Client: The target is an RNA polymerase sigma-70 factor from Bacteroidales, possibly just one domain of it.

Target sequence: MIVDKEKRDTFELLYKTHYKELYIHALSFVRDEEEAKDIVTDVYEYVWKNFEKLDSSVSLRPFLYSLVRSRSLDFLRKEKTKEKFLAYKKTFPEEEEEYVEYEQLIEKVMHIIENMPQQTATVFKKCFIERKKYQEAGDELGISINTVRWHITKAISILRGQMSDVEMILLYAFFLKK

Starting minibinder: RRFVRFVFRVVRNILEDLGSDKAEILLDKLREFRSSSPSSEEEIEKFFEIVADFIIYEFIYKEDE

This is the structural model for those sequences.
């Protein structure tokens, strides 16, 4: 992939212009300075990798804010899941040994989701990351509740094909179950 | 094995929370594992397969309303 000077100069301007306000935006969600910096860094890395896909007529500021919000909410959900997993781990009196780590399970799941068909991944994220009801997700996407169910069934089938039965049980307990 | 005991506790909590007739059947099977100590890895893996199938089915259709 060829990076020209104009692309680099434009990216540097976006970085200098918006970094502080994006950082403050992330901080308002996560309330952790190191994580807020990581979120903003991840957003700029995404924009750099995908800069060719951005239309010059699209306002980048609202897009950047949307990305920061989405990743901040993802972080908060992962922390809640981590707390549940650690609580189970702590209550087992013979647990001096390592279990399947929460971070490894979440990374595997996110990788599988990223490689799902785009609409299937979108429906799955709305229902289980954003915690929307099937009807609500359908309304937002302009599809029927039956189409939402089809995508959820497909997503679960894809996950199941790449995860062990134990991993699926743990995913349900700490990620899918409300 | 310690990890298996951890997973059994997770399964127990899931099944108790669901509370259906089938969940109670699986809870009875879980109690048999603890009392008889069957120790067969194959039996334990098959039990986890059945539990995974059950919770996926219940989860997909329970979210309907």
């Amino acid at each position: 992939m060829i990076v020209d000077k104009e692309k680099r100069d434009t990216f540097e301007l976006l970085y200098k212009t918006h970094y502080k306000e994006l950082y403050i935006h992330a901080l308002s969600f996560v309330r952790d300075e190191e994580e807020a910096k990581d979120i903003v860094t991840d957003v700029y890395e995404y924009v750099w990798k995908n800069f060719e896909k951005l239309d010059s007529s699209v306002s980048l500021r609202p897009f950047l804010y949307s990305l920061v919000r989405s990743r901040s909410l993802d972080f908060l959900r992962k922390e809640k899941t981590k707390e549940k997993f650690l609580a189970y781990k702590k209550t087992f009196p013979e647990e001096e040994e390592e279990y399947v780590e929460y971070e490894q399970l979440i990374e595997k799941v996110m990788h599988i989701i990223e490689n799902m068909p785009q609409q299937t991944a979108t429906v799955f994220k709305k229902c289980f990351i954003e915690r929307k009801k099937y009807q609500e997700a359908g309304d937002e996407l302009g599809i029927s509740i039956n189409t939402v169910r089809w995508h959820i069934t497909k997503a679960i089938s894809i996950l199941r094909g790449q995860m062990s039965d134990v991993e699926m049980i743990l995913l349900y307990a700490f990620f899918l179950k409300k | 094995r310690r990890f298996v005991r951890f997973v059994f506790r997770v399964v127990r909590n899931i099944l108790e929370d669901l509370g259906s007739d089938k969940a109670e059947i699986l809870l009875d099977k879980l109690r048999e594992f603890r009392s008889s100590s069957p120790s067969s890895e194959e039996e334990i893996e098959k039990f986890f397969e059945i539990v995974a199938d059950f919770i996926i089915y219940e989860f997909i259709y329970k979210e309907d309303e």

What is the site like?

Consultant: It is mostly helical. The binder's first and third helices cover a hydrophobic patch, including target Val166, Ile169, Leu170 and Tyr172, bordered by charged residues such as Asp165, Arg160 and Lys177. Every structure and outcome here comes from a structural model: plausible, but unconfirmed by measurement.

Client: What does R2S/D17N/L18Q/D53E do to the binder?

Consultant: Computed binding goes down sharply. Originally, binder Arg2 hydrogen-bonds to target Glu94's backbone, while Asp17 and Asp53 form salt bridges with target Lys177 and Arg160. The variant has no reliable placement, so the cause is unclear.

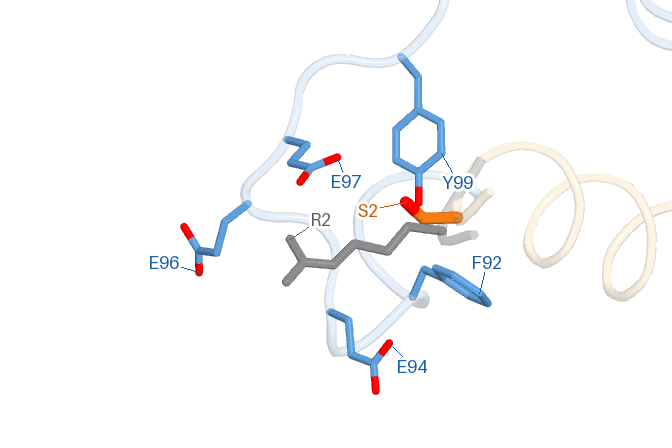
R2S near target Glu94, with the variant overlaid on the earlier pose; old side chains are gray, new ones orange and target residues blue. Throughout, dashed lines are the polar contacts of just the one model drawn; the text counts only contacts that most of the models share.

Client: And R5E/D17K/F48M?

Consultant: It ranks about level with the start, which we keep. Met48 covers target Val166 and Ile169 as phenylalanine did. Lys17 gives up the salt bridge, but the binder shifts and its Phe6 reaches target Pro93 and Leu170, possibly compensating.

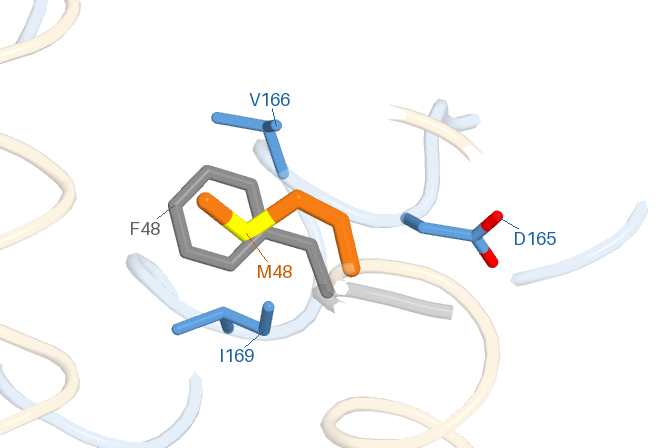
F48M beside target Asp165, Val166 and Ile169.

Client: How about F3R/V10I/I56A?

Consultant: The predicted effect is neutral. In a shifted pose, position 3 trades hydrophobic contact with target Val166 for a salt bridge to Glu101. Ile10 retains target Phe174 but not Leu170, and little Ala56 only grazes target Ile156 and Arg160. Gains and losses may cancel.

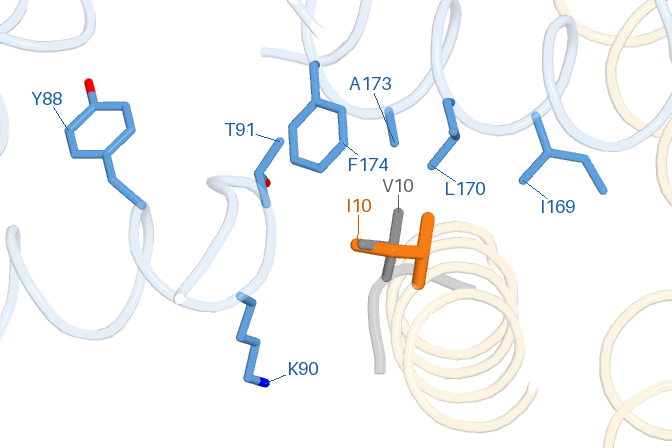
V10I with target Leu170, Ala173 and Phe174.

Client: What happens with R2L/R5T/A52F/E63D?

Consultant: This scores far below the start, and the model cannot place it with confidence. Binder Ala52 lay against target Asp165, where a phenyl ring may not fit. Binder Glu63's salt bridge to target Lys178 could also suffer from shortening.

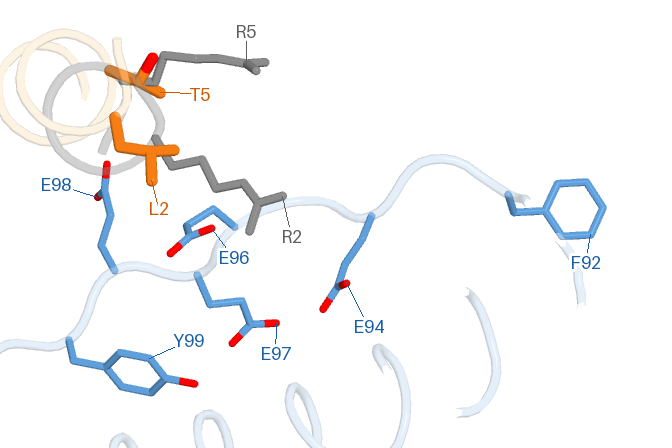
R2L and R5T near target Phe92, Glu94 and Tyr99.

Client: Take F3H/F6Y/I56A.

Consultant: Computed binding is essentially unchanged. His3 merely brushes target Val166, and position 6 moves from target Phe85 to Glu98. Ala56 again loses contact, but as the pose shifts, binder Ile60 reaches target Arg149 and Thr153, perhaps making up the difference.

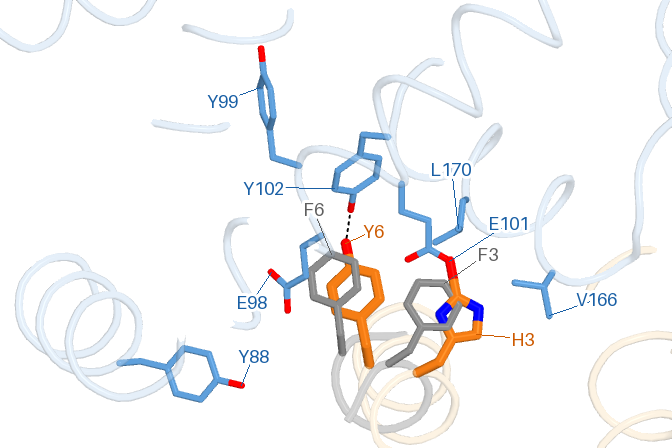
F6Y and F3H near target Glu98, Glu101 and Val166.

Client: What about V11I/D53A/I55R/I60R?

Consultant: It ranks far worse, with no dependable pose. Binder Ile55 rested against target Ile169 and Tyr172, and Ile60 against target Ile156. Arginines plausibly suit those hydrophobic surfaces poorly, though Ala53 also removes a salt bridge.

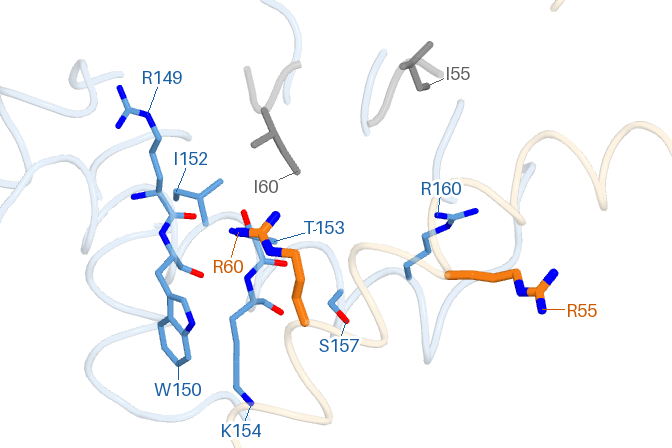
I55R and I60R near target Arg149, Thr153 and Arg160, with the variant overlaid on the earlier pose.

Client: How does L18T/D53S/I60T fare?

Consultant: The predicted effect is negative. Ser53 holds target Arg160 by a hydrogen bond instead of a salt bridge. Thr18 loses a faint touch on target Tyr172, and Thr60 leaves target Ile156. Reduced hydrophobic coverage may contribute.

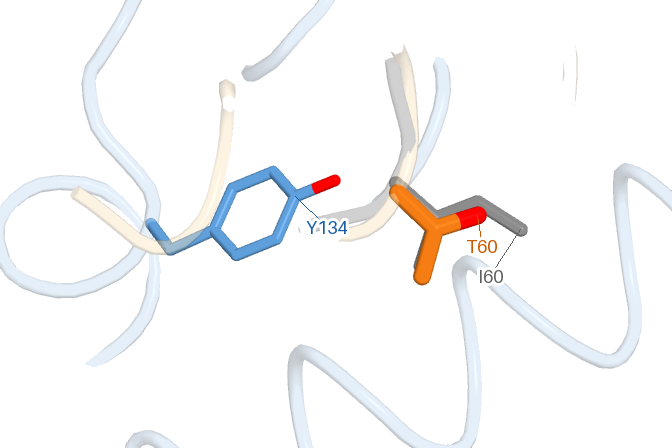
I60T near target Tyr134, with the old binder overlaid on the new pose.

Client: And R5V/D53W/I56L/I60K?

Consultant: It scores on a par with the start. Leu56 keeps target Arg160 and Met168, and binder Asn13 gains a hydrogen bond to target Lys177. Trp53 and Lys60 make no lasting contact, so losing the original interactions there need not be costly.

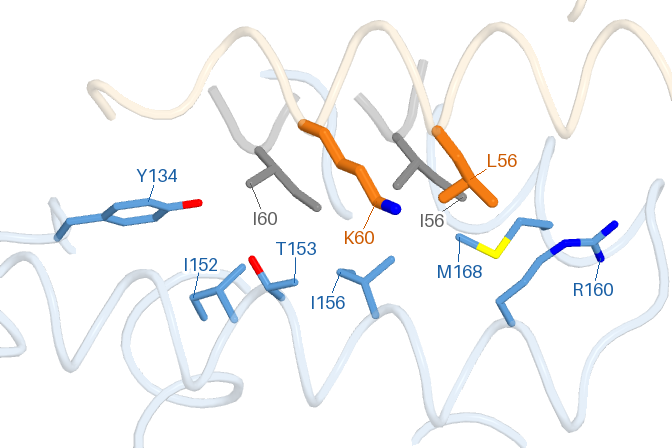
I56L and I60K with target Ile156, Arg160 and Met168.

Client: What comes of F3L/I14F/A52G?

Consultant: By the score, it is much inferior. The pose shifts, and Leu3 moves from target Val166 to Glu101. Phe14 loses isoleucine's hold on target Tyr172 and Ala173, perhaps through excess bulk. Gly52 leaves target Asp165 and may also loosen its own helix.

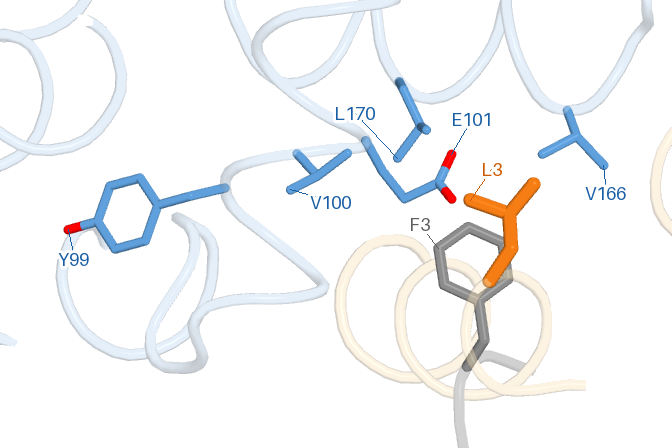
F3L near target Glu101, Val166 and Leu170.

Client: Consider R2N/F6N/F48Q/A52K.

Consultant: Computed binding goes down steeply, and no trustworthy arrangement emerges. Polar amides replace the binder's Phe6, which met target Phe85, and Phe48, which covered target Val166 and Ile169. That may weaken hydrophobic burial, while Lys52 could crowd the interface despite complementing target Asp165 in charge.

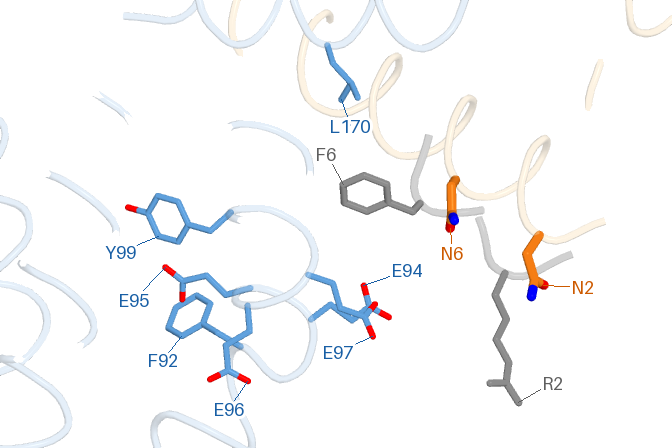
F6N and R2N near target Phe92, Glu94 and Leu170.

Client: What of F3W/I14Y/F59L?

Consultant: It scores well below the start, a large drop the contacts hardly explain. Trp3 adds target Glu101 and Leu170, Tyr14 hydrogen-bonds to target Tyr172, and Leu59 keeps phenylalanine's partners. However, Tyr14 leaves target Ala173, binder Glu49 leaves target Asp165, and binder Glu63 leaves target Tyr134.

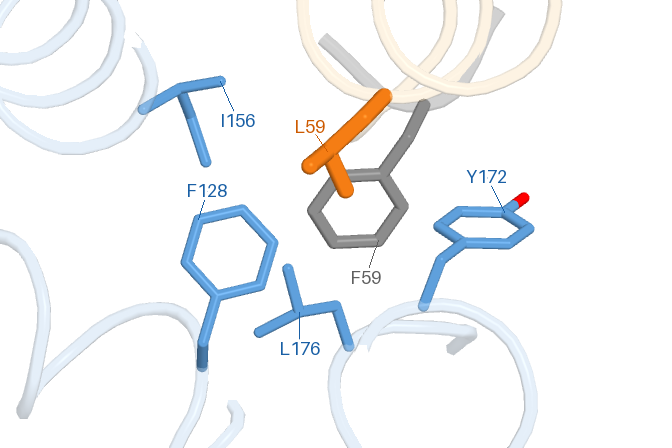
F59L among target Phe128, Ile156, Tyr172 and Leu176.

Client: And F6Y/R9H/V11M/A52Y?

Consultant: The predicted effect is strongly negative, and the pose is unresolved. Binder Val11 sat against target Ile169, and Ala52 against target Asp165; both replacements need more room. Every variant altering Ala52 has fared badly, though always with other mutations present.

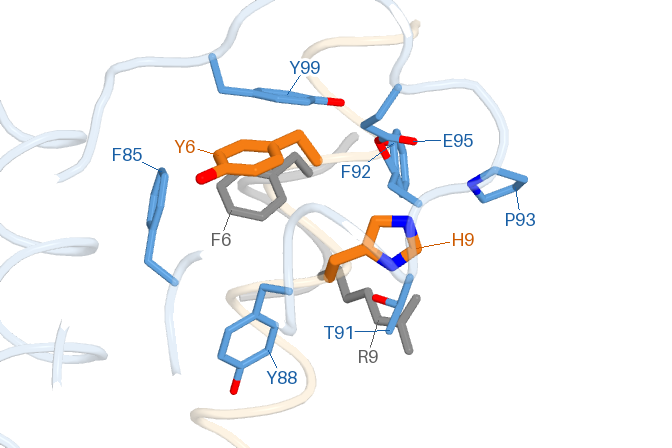
F6Y and R9H near target Phe85, Thr91 and Phe92, with the variant overlaid on the earlier pose.

Client: How does R9P/E45F/I56A compare?

Consultant: It ranks worse, so the start remains the best design so far. Pro9 meets target Ser28 instead of skimming Thr91 and Phe92, and Phe45 grazes target Asp165 as glutamate did. Since Ala56 appeared in neutral variants, proline disturbing the first helix is a likelier cause.

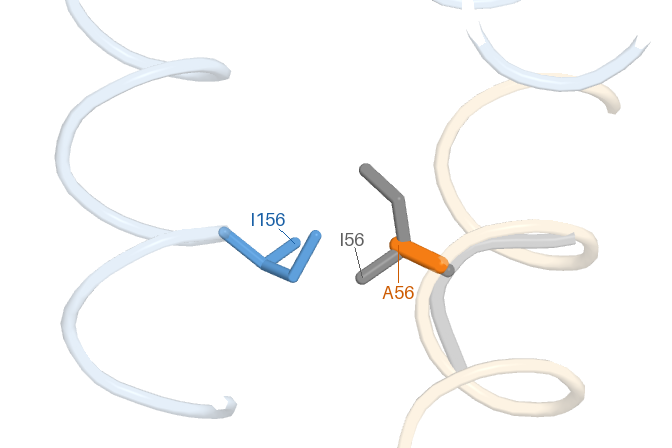
I56A near target Ile156, with the old binder overlaid on the new pose.

Client: What about R2Y/D53N/I60M/Y61P?

Consultant: Computed binding goes up, and all four mutations carry forward. Met60 adds target Thr153 to Ile156, and Pro61 meets target Tyr134, Arg149 and Ile152, where tyrosine had no lasting contact. Asn53 hydrogen-bonds to target Arg160. A closer fit at this helix end may outweigh the salt bridges lost at binder positions 53 and 64, and the hydrogen bond to target Glu94 that Tyr2 gives up.

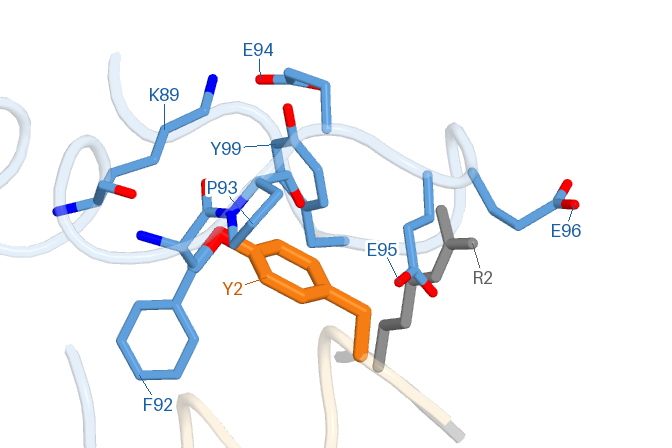
R2Y near target Pro93, Glu94 and Tyr99.

Client: On that design, what does D17N/I56A/F59V do?

Consultant: It is superior by the score and becomes the best design so far, with all three retained. Asn17 loses the salt bridge to target Lys177, Ala56 releases target Met168, and Val59 keeps only light contact with target Tyr172. Yet the pose shifts: binder Ala52 reaches target Met168, Tyr57 reaches target Arg160, and Met60 reaches target Phe128. Smaller side chains may let the helix settle, with methionine taking over from phenylalanine.

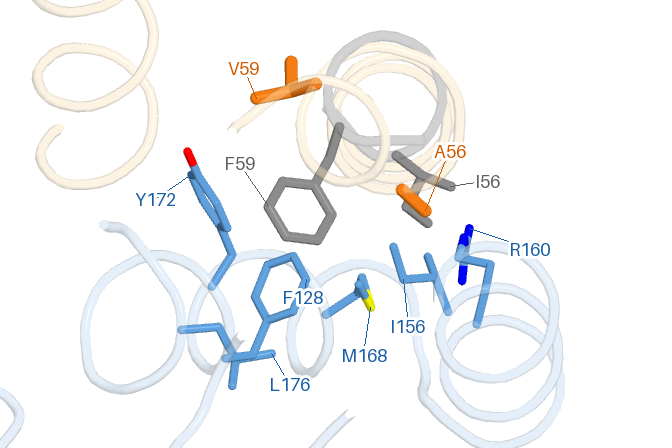
I56A and F59V with target Phe128, Arg160, Met168 and Tyr172.

Client: And adding F3R/R5K/E63M?

Consultant: That scores below the best design so far, so it is dropped. Met63 gains target Phe128 and Phe175 but lacks glutamate's hydrogen bond to Tyr172. Arg3 leaves target Val166, and in the shifted pose binder Phe6, Val10 and Ile14 lose contact with target Phe174 or Ala173. That loosening of the first helix may explain the decline.

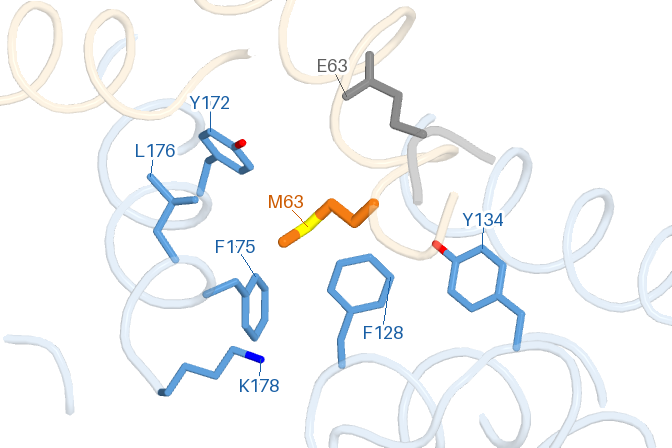
E63M with target Phe128, Tyr172 and Phe175.

Client: Which design is best overall?

Consultant: The one carrying R2Y/D17N/D53N/I56A/F59V/I60M/Y61P. It ranks far better than the start, with a confidently predicted interface.

Final sequence: RYFVRFVFRVVRNILENLGSDKAEILLDKLREFRSSSPSSEEEIEKFFEIVANFIAYEVMPKEDE

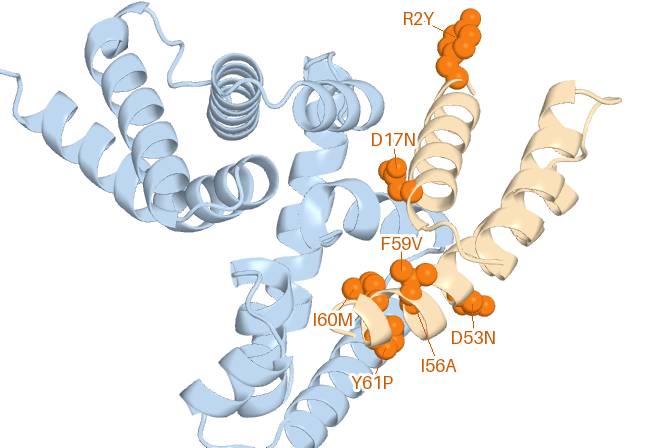
The final complex, with the target pale blue, the binder pale orange and side chains differing from the start as orange spheres.

Client: So what does this target want from a binder?

Consultant: The predictions favor a hydrophobic face across two helices. Binder Phe3, Val7, Val11, Phe48, Val51 and Ile55 cover target Val166 and Ile169. Binder Phe6 and Val10 meet target Phe174, and Ile14 meets target Tyr172 and Ala173.

Along the third helix, they favor small residues at 52, 56 and 59, with flexible Met60 reaching target Phe128, Ile156, Met168, Tyr172 and Leu176, followed by Pro61 beside target Tyr134. At the rim, hydrogen bonds seem sufficient: binder Asn13 to target Lys177, Asn53 to target Arg160, and Glu63 to target Tyr172. The starting salt bridges appear dispensable.

The predictions argue against replacing Ala52, aromatic rings at 14, polar or charged residues at 48 and 55, and proline within the first helix. Because mutations always came in groups, each of these preferences remains an inference.